The target is the RNA polymerase-binding transcription factor CarD, from the Terrabacteria group.

Target sequence: MFKVGDKVVYPMHGAGVIEAIEEREVLGKKRKYYILRLPLGDMKVMIPLESEQAVGLREVIDEKEIQEVIKILKEPRSNGSGNWNRRYRANLEKMRSGNIYQLAEVVGNLSRREHDQGLSTGERKMLENARQMLISELALARNAEKNQVENMLEKLLA

Starting minibinder sequence: QLPDAPDIFSKSPGDTPLAVRAGRTLYVAEDASAADREQVERLVERITELEGVPYRVVPLDLSRYFQ

Modelled complex:
């Protein structure tokens, strides 16, 4: 169970802060909701407390885990084998896993592929989404501005 | 009708929602402004693209369900 001020990850959308826990009547039934601010156009999501585990909410990573993310971003990784469709699906599965380390692999691999060969339109969208998810979590985990995290990523991926 | 315990997307907790997610259906405010509609469209695109499953998008007068 989370409390106000907790930094959490809303799967596939990024990280946010629980701003409030509020009771609201929906269809004549009162329920408590987490109020979470998303990095999606100043929009907020209200998540029923009873849905916390079904939605897959988790706390943002700690400093030890951040250091492992940084290590992954620095290391060259295999792009995988096979054609474009196999590589695209493999990356998509890594993003769906909810695993920050697999997300970091996607960011690192696609960023380096962009520099070496260029990306397809689908891969470019995937990279941007993966970067935004990673940046939102790292920024919250370190209490840093997003542009500071963006600058760090540019240096790590150079 | 809306199912029990939907996820609610709004600009402010007290406002009528812009969208409500229930299972694989996304109910969107039918009277949203052009700017809010653009935000809802980006939300739908992000959910569909990243989660890799199609969502059924249904316009709905959300003010009737959230007061």
């Amino acid at each position: 169970m989370f409390k106000v001020g907790d930094k959490v990850v809303y799967p596939m959308h990024g990280a946010g802060v629980i701003e409030a826990i509020e009771e609201r009547e929906v269809l004549g039934k009162k329920r408590k909701y987490y109020i979470l601010r998303l990095p999606l156009g100043d929009m907020k999501v209200m998540i029923p407390l009873e849905s916390e585990q079904a939605v897959g909410l988790r706390e943002v990573i700690d400093e030890k885990e951040i250091q492992e993310v940084i290590k992954i971003l620095k290391e060259p990784r295999s792009n995988g084998s096979g054609n474009w469709n196999r590589r695209y699906r493999a990356n998509l599965e890594k993003m769906r896993s909810g695993n920050i380390y697999q997300l970091a692999e996607v960011v690192g691999n696609l960023s380096r592929r962009e520099h070496d060969q260029g990306l397809s339109t689908g891969e470019r969208k995937m990279l941007e989404n993966a970067r935004q998810m990673l940046i939102s979590e790292l920024a919250l985990a370190r209490n840093a501005e997003k542009n500071q995290v963006e600058n760090m990523l540019e240096k790590l991926l150079a | 009708q809306l199912p029990d315990a939907p996820d609610i997307f709004s600009k402010s907790p007290g406002d009528t929602p812009l969208a409500v997610r229930a299972g694989r259906t996304l109910y969107v405010a039918e009277d949203a402004s052009a700017a809010d509609r653009e935000q809802v469209e980006r939300l739908v695109e992000r959910i569909t693209e990243l989660e890799g499953v199609p969502y059924r998008v249904v316009p709905l007068d959300l003010s009737r369900y959230f007061q």

All structures and binding effects described here are computed, and none has been measured.

Which should bind more strongly, a variant with Phe9Gln in the binder's first strand or the template, the best design so far and for now the starting one? The template is predicted to bind more strongly. Its Phe9 rests against the target's Leu38, Met43 and Val45, whereas the glutamine variant cannot be placed reliably. In this pose, a polar amide is probably a poor partner for that nonpolar patch.

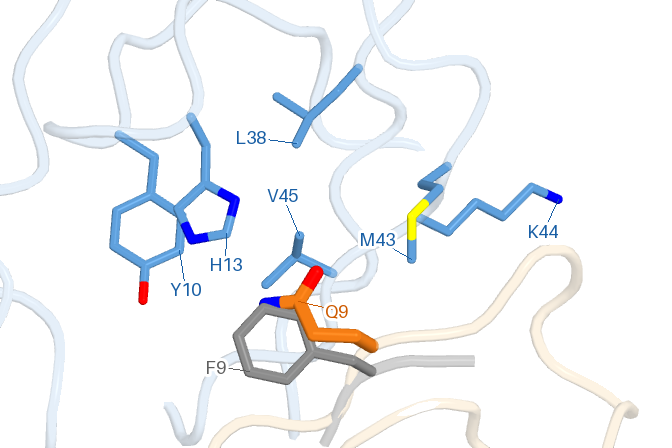
Phe9Gln is shown near the target's Leu38, Met43 and Val45, with the old side chain gray, the new one orange and target residues blue. Dashes in these pictures mark polar contacts in a single prediction; the description keeps to bonds found in a majority of the models.

What would you expect from Ala5Thr, in the binder's opening loop? Expect roughly unchanged binding, so the template stays. Threonine lies against the target's Arg31 and Pro48 just as alanine does, and its hydroxyl finds no partner on the target.

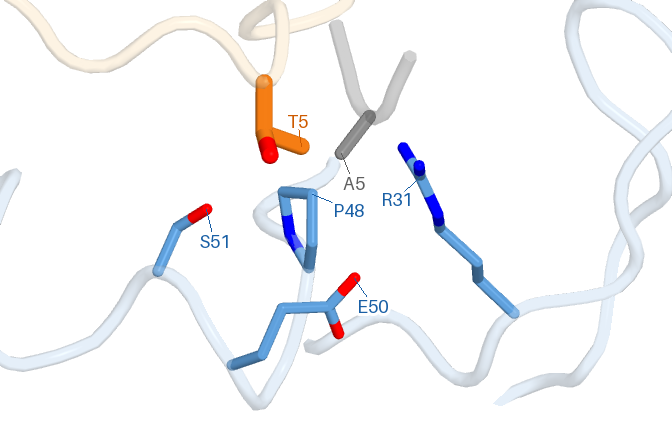
Ala5Thr is shown with the target's Arg31 and Pro48.

How does Leu2Ile, in the same loop, affect binding strength? Predicted strength increases, and this variant becomes the template. Leucine only grazes the target's Leu27, while isoleucine settles against it, perhaps because its different branching makes a closer hydrophobic fit. Elsewhere, binder Leu50 gains a backbone hydrogen bond to the target's Arg96.

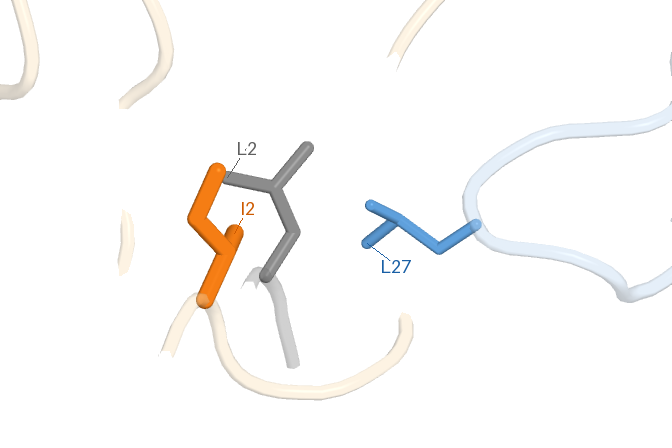
Leu2Ile is shown with the target's Leu27.

Should Arg21Lys, in the binder's second strand, bind worse than the template? No, it should bind better, and the substitution is carried forward. Arginine hydrogen-bonds to the target's Tyr10, while lysine keeps the positive charge but hardly reaches that residue. The contacts do not explain the gain.

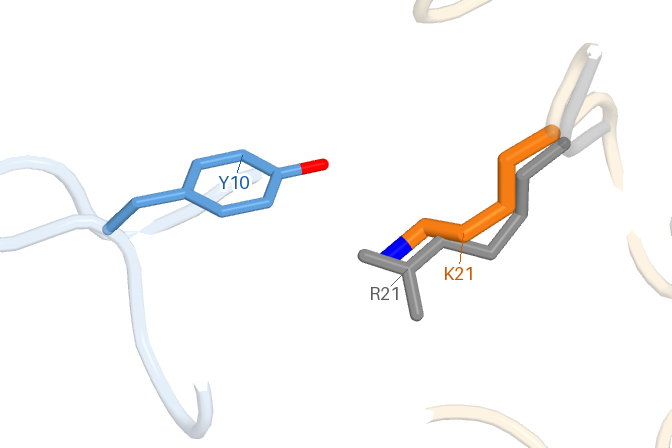
Arg21Lys is shown with the target's Tyr10.

Would Lys11Tyr, in the first strand, be worth keeping? No, predicted binding declines sharply. Lysine only brushes the target's Asp42 and Lys44, and tyrosine makes no lasting contact. Nearby, binder Phe9 trades the target's Tyr10 and Leu38 for His13, and binder Pro13 loses its backbone hydrogen bond to Arg24. In this pose, the ring seems to unsettle its neighbours while adding nothing itself.

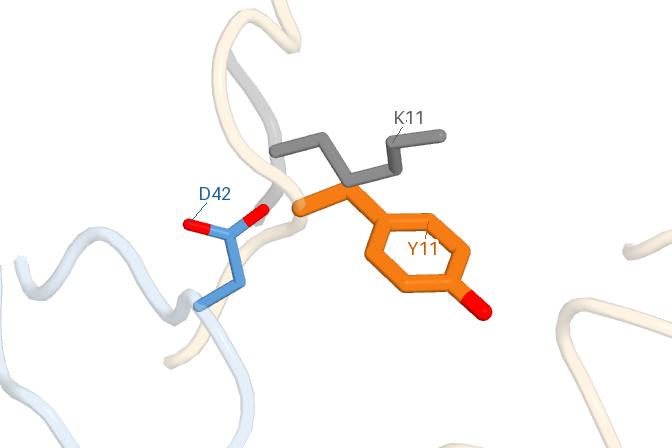
Lys11Tyr is shown with the target's Asp42.

Is binding up, down or flat after Phe9Gln on the present template? It is predicted to be far down. Phe9 here covers the target's Tyr10, Leu38, Met43 and Val45, and with glutamine no dependable pose emerges. The ring appears to be the only thing anchoring the strand on this patch.

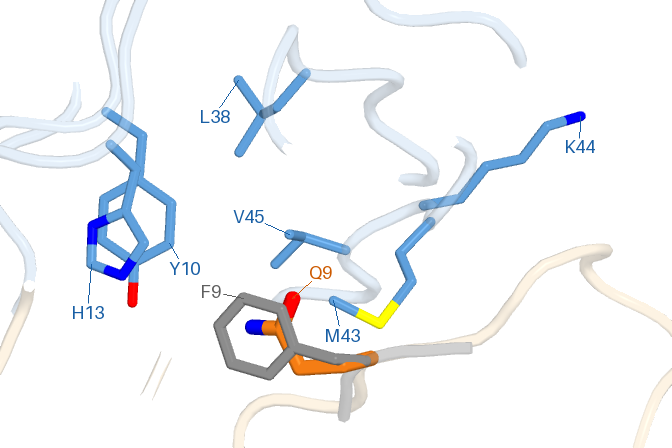
Phe9Gln is shown with the target's Tyr10, Leu38, Met43 and Val45.

How does Ser10Phe, in the first strand, rank against the template? The variant appears to bind more strongly and becomes the template. Serine makes a backbone-to-backbone hydrogen bond with the target's Lys44, whereas phenylalanine packs against His13, Met43 and Val45. The pose shifts: binder Phe9 moves to the target's Val26 and Tyr33 and pairs its backbone with Met46, as binder Ile8 did at the start. The strand seems to slide along by one residue, handing the nonpolar patch to the new ring.

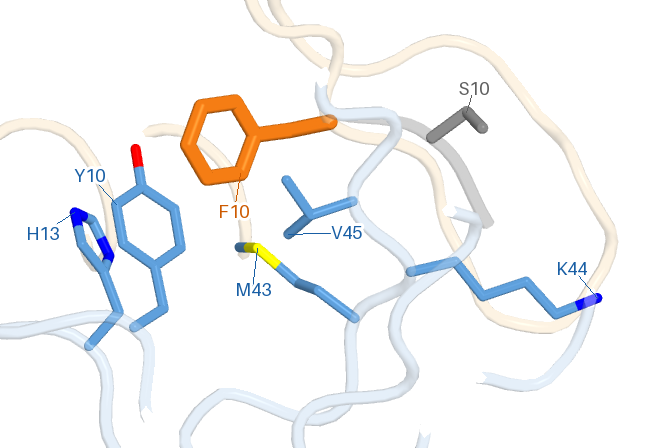
Ser10Phe is shown with the target's His13, Met43, Lys44 and Val45.

What would you expect from Ile8Phe and Lys11Ile together, both in that strand? Expect weaker binding, so neither is kept. Phe8 presses on the target's Tyr10, Val45 and Ile47, which isoleucine only skims. Ile11 retains lysine's backbone pairing with the target's Lys44 and its packing on Lys44 and Met46, and removes a positive charge near Arg24. However, binder Phe10 loses the target's His13, and binder Glu49 loses its salt bridge to Lys125. Those losses may outweigh the gains, but neither substitution can be blamed alone.

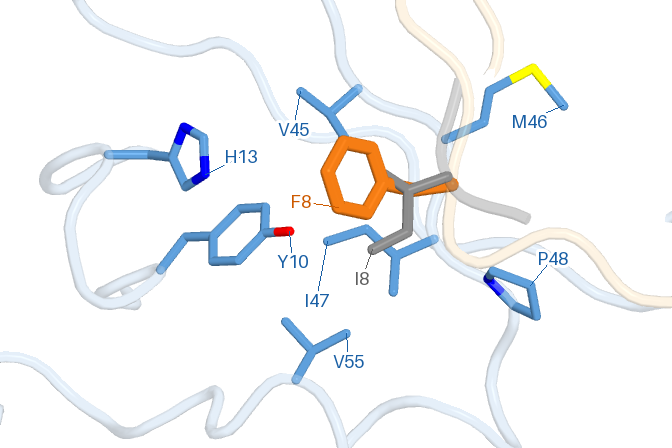
Ile8Phe is shown with the target's Tyr10, Val45 and Ile47.

What impact does Pro13His, in the loop after the first strand, have on binding? Computed strength decreases, and proline stays. Proline leans on the target's Asp42 and makes a backbone hydrogen bond to Lys44, while histidine holds no stable contact. Binder Asp15 also loses its salt bridge to Lys44, and binder Phe10 parts from the target's His13. Proline's rigidity may keep this loop in position.

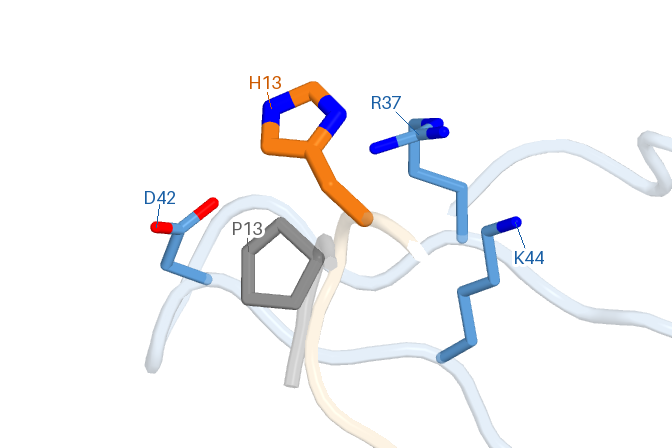
Pro13His is shown with the target's Asp42 and Lys44.

Is Arg46Lys, in the binder's helix, likely to bind worse than the template? No, it is predicted to bind about the same and is not adopted. Both side chains are positive and only lightly touch the target's Met12, His13 and Leu40. Arginine's additional faint contact with Asn129 apparently matters little.

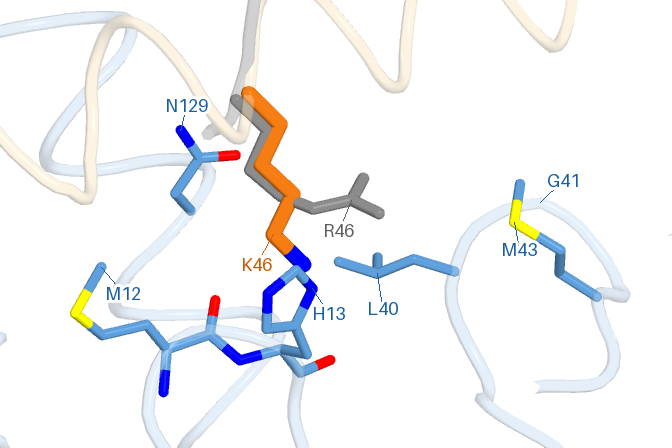
Arg46Lys is shown with the target's Met12, His13, Leu40 and Asn129.

If Leu43Asn were made in the helix, would it be worth keeping? No, modelled binding falls steeply. Asparagine still touches the target's Met43, as leucine does, and adds a hydrogen bond to the backbone of Leu40. But binder Gln39 loses its bonds to the backbone of the target's Gly41 and Asp42, and binder Phe10 loses His13. The new polar bond is probably poor compensation for leucine's hydrophobic bulk.

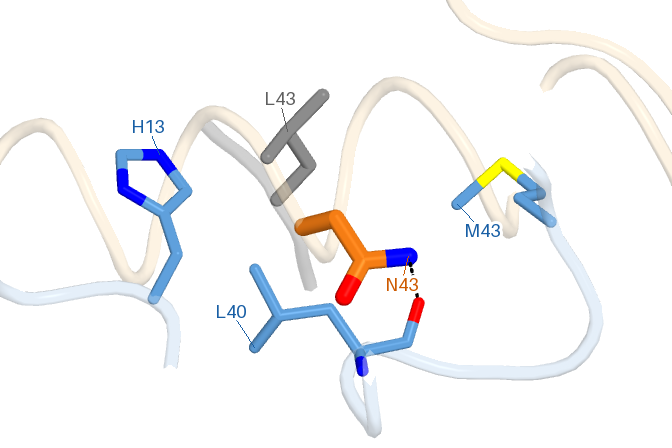
Leu43Asn is shown with the target's His13, Leu40 and Met43.

Does binding go up, down or stay flat with Lys11Tyr on the current template? It goes up in the prediction, and this variant is the new template. Since the pose shifted, binder residue 11 pairs its backbone with the target's Lys44 and lies against Met46. Tyrosine keeps both interactions and removes lysine's positive charge from beside the target's Arg24. The earlier pose gave the ring nothing to rest on, which may explain why the same substitution fares so differently.

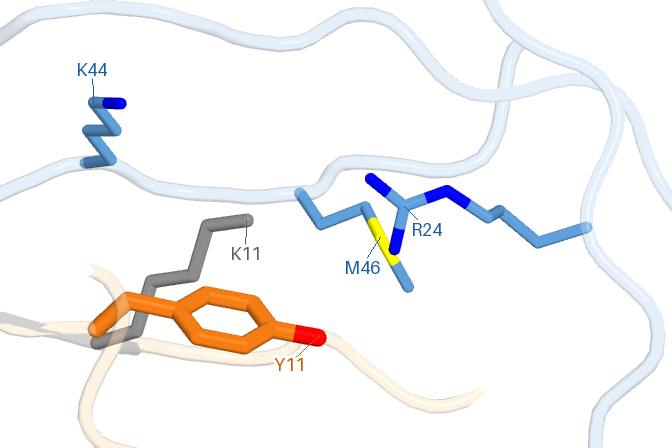
Lys11Tyr is shown with the target's Arg24, Lys44 and Met46.

Which should bind more strongly, the template or a variant with Glu49Met in the helix? The template is predicted to, and it remains. Glutamate forms a salt bridge with the target's Lys125, while methionine packs against Lys125, Met126 and Asn129, and binder Leu50 loses its contact with Asn129. Charge pairing seems to suit this largely polar spot better than extra nonpolar surface.

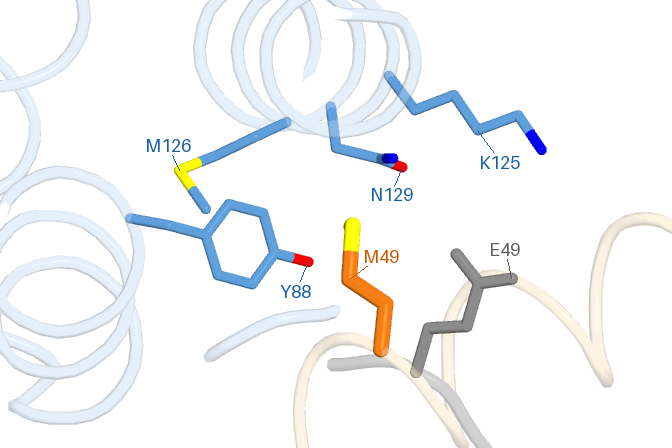
Glu49Met is shown with the target's Lys125, Met126 and Asn129.

What would you expect if Phe10Val were applied to the first strand? Expect much weaker binding, so phenylalanine stays. The ring spans the target's Tyr10, His13, Met43 and Val45, but valine reaches only Met43. Binder Pro6 also comes away from the target's Arg31, Pro48 and Glu50. Valine is evidently hydrophobic enough but probably too small.

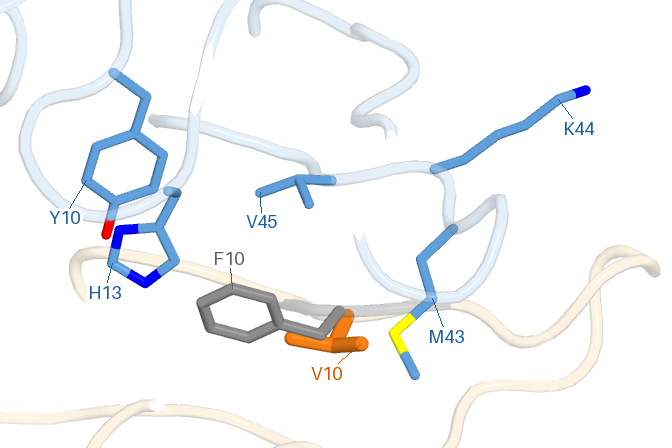
Phe10Val is shown with the target's Tyr10, His13, Met43 and Val45.

How does Gln39Lys, in the helix, change binding strength? Predicted strength decreases, and the substitution is dropped. Glutamine hydrogen-bonds to the backbone of the target's Gly41 and Asp42, while lysine keeps only the Gly41 bond, and binder Pro6 again loses its contacts. An amide can both donate and accept hydrogen bonds, which may suit this loop better than lysine's donor-only tip.

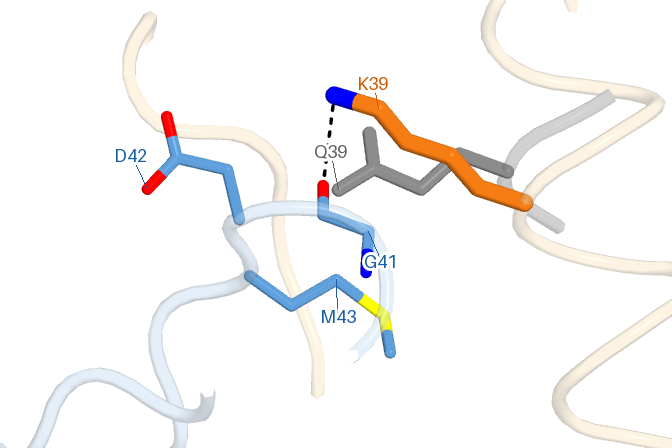
Gln39Lys is shown with the target's Gly41 and Asp42.

Should a variant combining Phe9Gln in the strand with Ile47Val in the helix bind worse than the template? No, it should bind better, and both substitutions are carried forward. Gln9 gives up phenylalanine's packing on the target's Val26 and Tyr33 but hydrogen-bonds to Tyr33 and stays paired with Met46. Val47 only grazes the target's His13, against which isoleucine packs. Binder Asp4 and Asp7 gain salt bridges to the target's Arg31. Neither substitution can be credited alone, but glutamine is probably tolerated now because binder Phe10 fills the nonpolar patch.

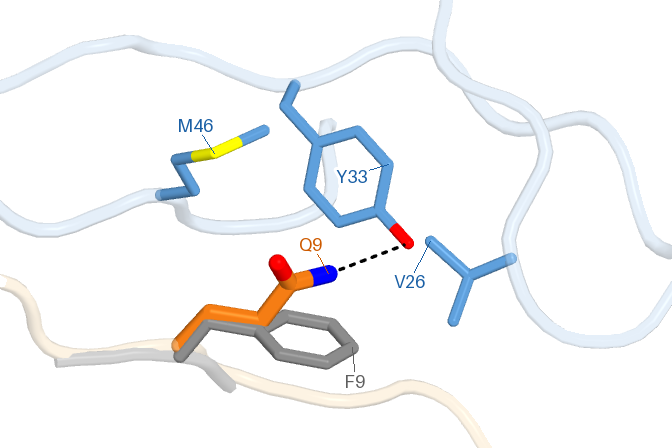
Phe9Gln is shown with the target's Val26, Tyr33 and Met46.

Would Asp15Glu, in the loop between the strands, be worth adopting? Not especially, since predicted binding barely changes, and aspartate stays. Either acid forms a salt bridge with the target's Lys44, so side-chain length seems to matter little here.

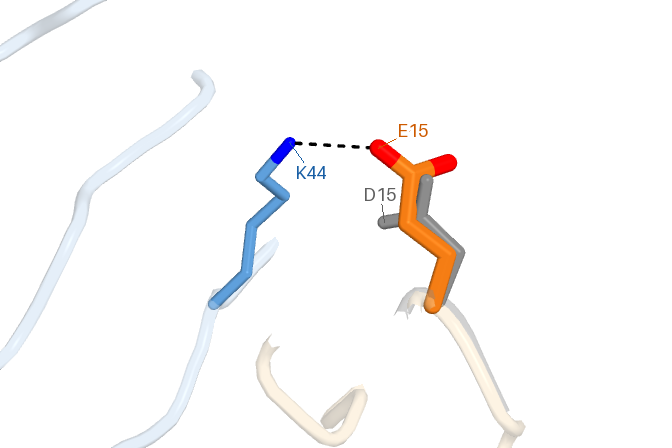
Asp15Glu is shown with the target's Lys44.

Is binding up, down or flat after Phe10Leu in the first strand? It is far down in the prediction, and the template stands. Leucine retains the target's Met43 and Val45 but misses Tyr10 and His13, and binder Asp4 and Ala5 lose their bonds to Arg31. As with valine, an aliphatic side chain seems unable to replace the broad, flat ring.

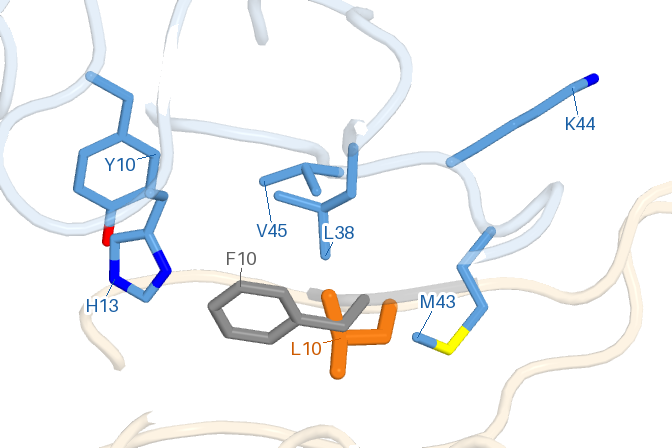
Phe10Leu is shown with the target's Tyr10, His13, Met43 and Val45.

The best design overall carries Leu2Ile, Phe9Gln, Ser10Phe, Lys11Tyr, Arg21Lys and Ile47Val. It is predicted to bind far better than the starting design, with a confidently modelled interface.

Final sequence: QIPDAPDIQFYSPGDTPLAVKAGRTLYVAEDASAADREQVERLVERVTELEGVPYRVVPLDLSRYFQ

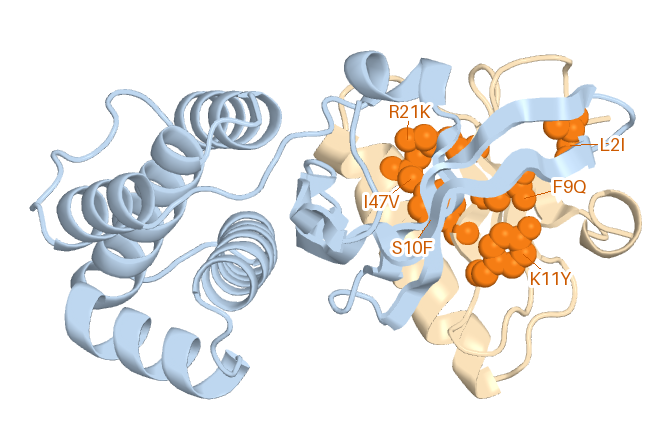
The final complex is shown with the target pale blue, the binder pale orange and the side chains that differ from the start as orange spheres.

The predictions favor a binder strand that pairs with the backbone of the target's Lys44 and Met46 and sets an aromatic ring on the patch around Tyr10, Met43 and Val45. In the final pose, binder Phe10 supplies that ring, flanked by Gln9 bonding to the target's Tyr33 and Tyr11 lying on Met46. Those flanking choices depend on the pose, as both fare badly before the strand shifts.

Around this core, the predictions favor isoleucine at binder position 2 against the target's Leu27, proline at 13, glutamine at 39 for the backbone of the target's Gly41 and Asp42, and leucine at 43 against Met43. Lysine is preferred to arginine at binder position 21, for unclear reasons. Acidic side chains suit the target's positive charges, with binder Asp4 and Asp7 meeting Arg31, Asp15 meeting Lys44, and Glu45 meeting Lys125. Binder positions 5, 15 and 46 tolerate the conservative swaps tried. The predictions argue against shrinking the anchoring ring, making binder position 43 polar, or trading the acid at 49 for methionine, even when the replacement makes new contacts of its own.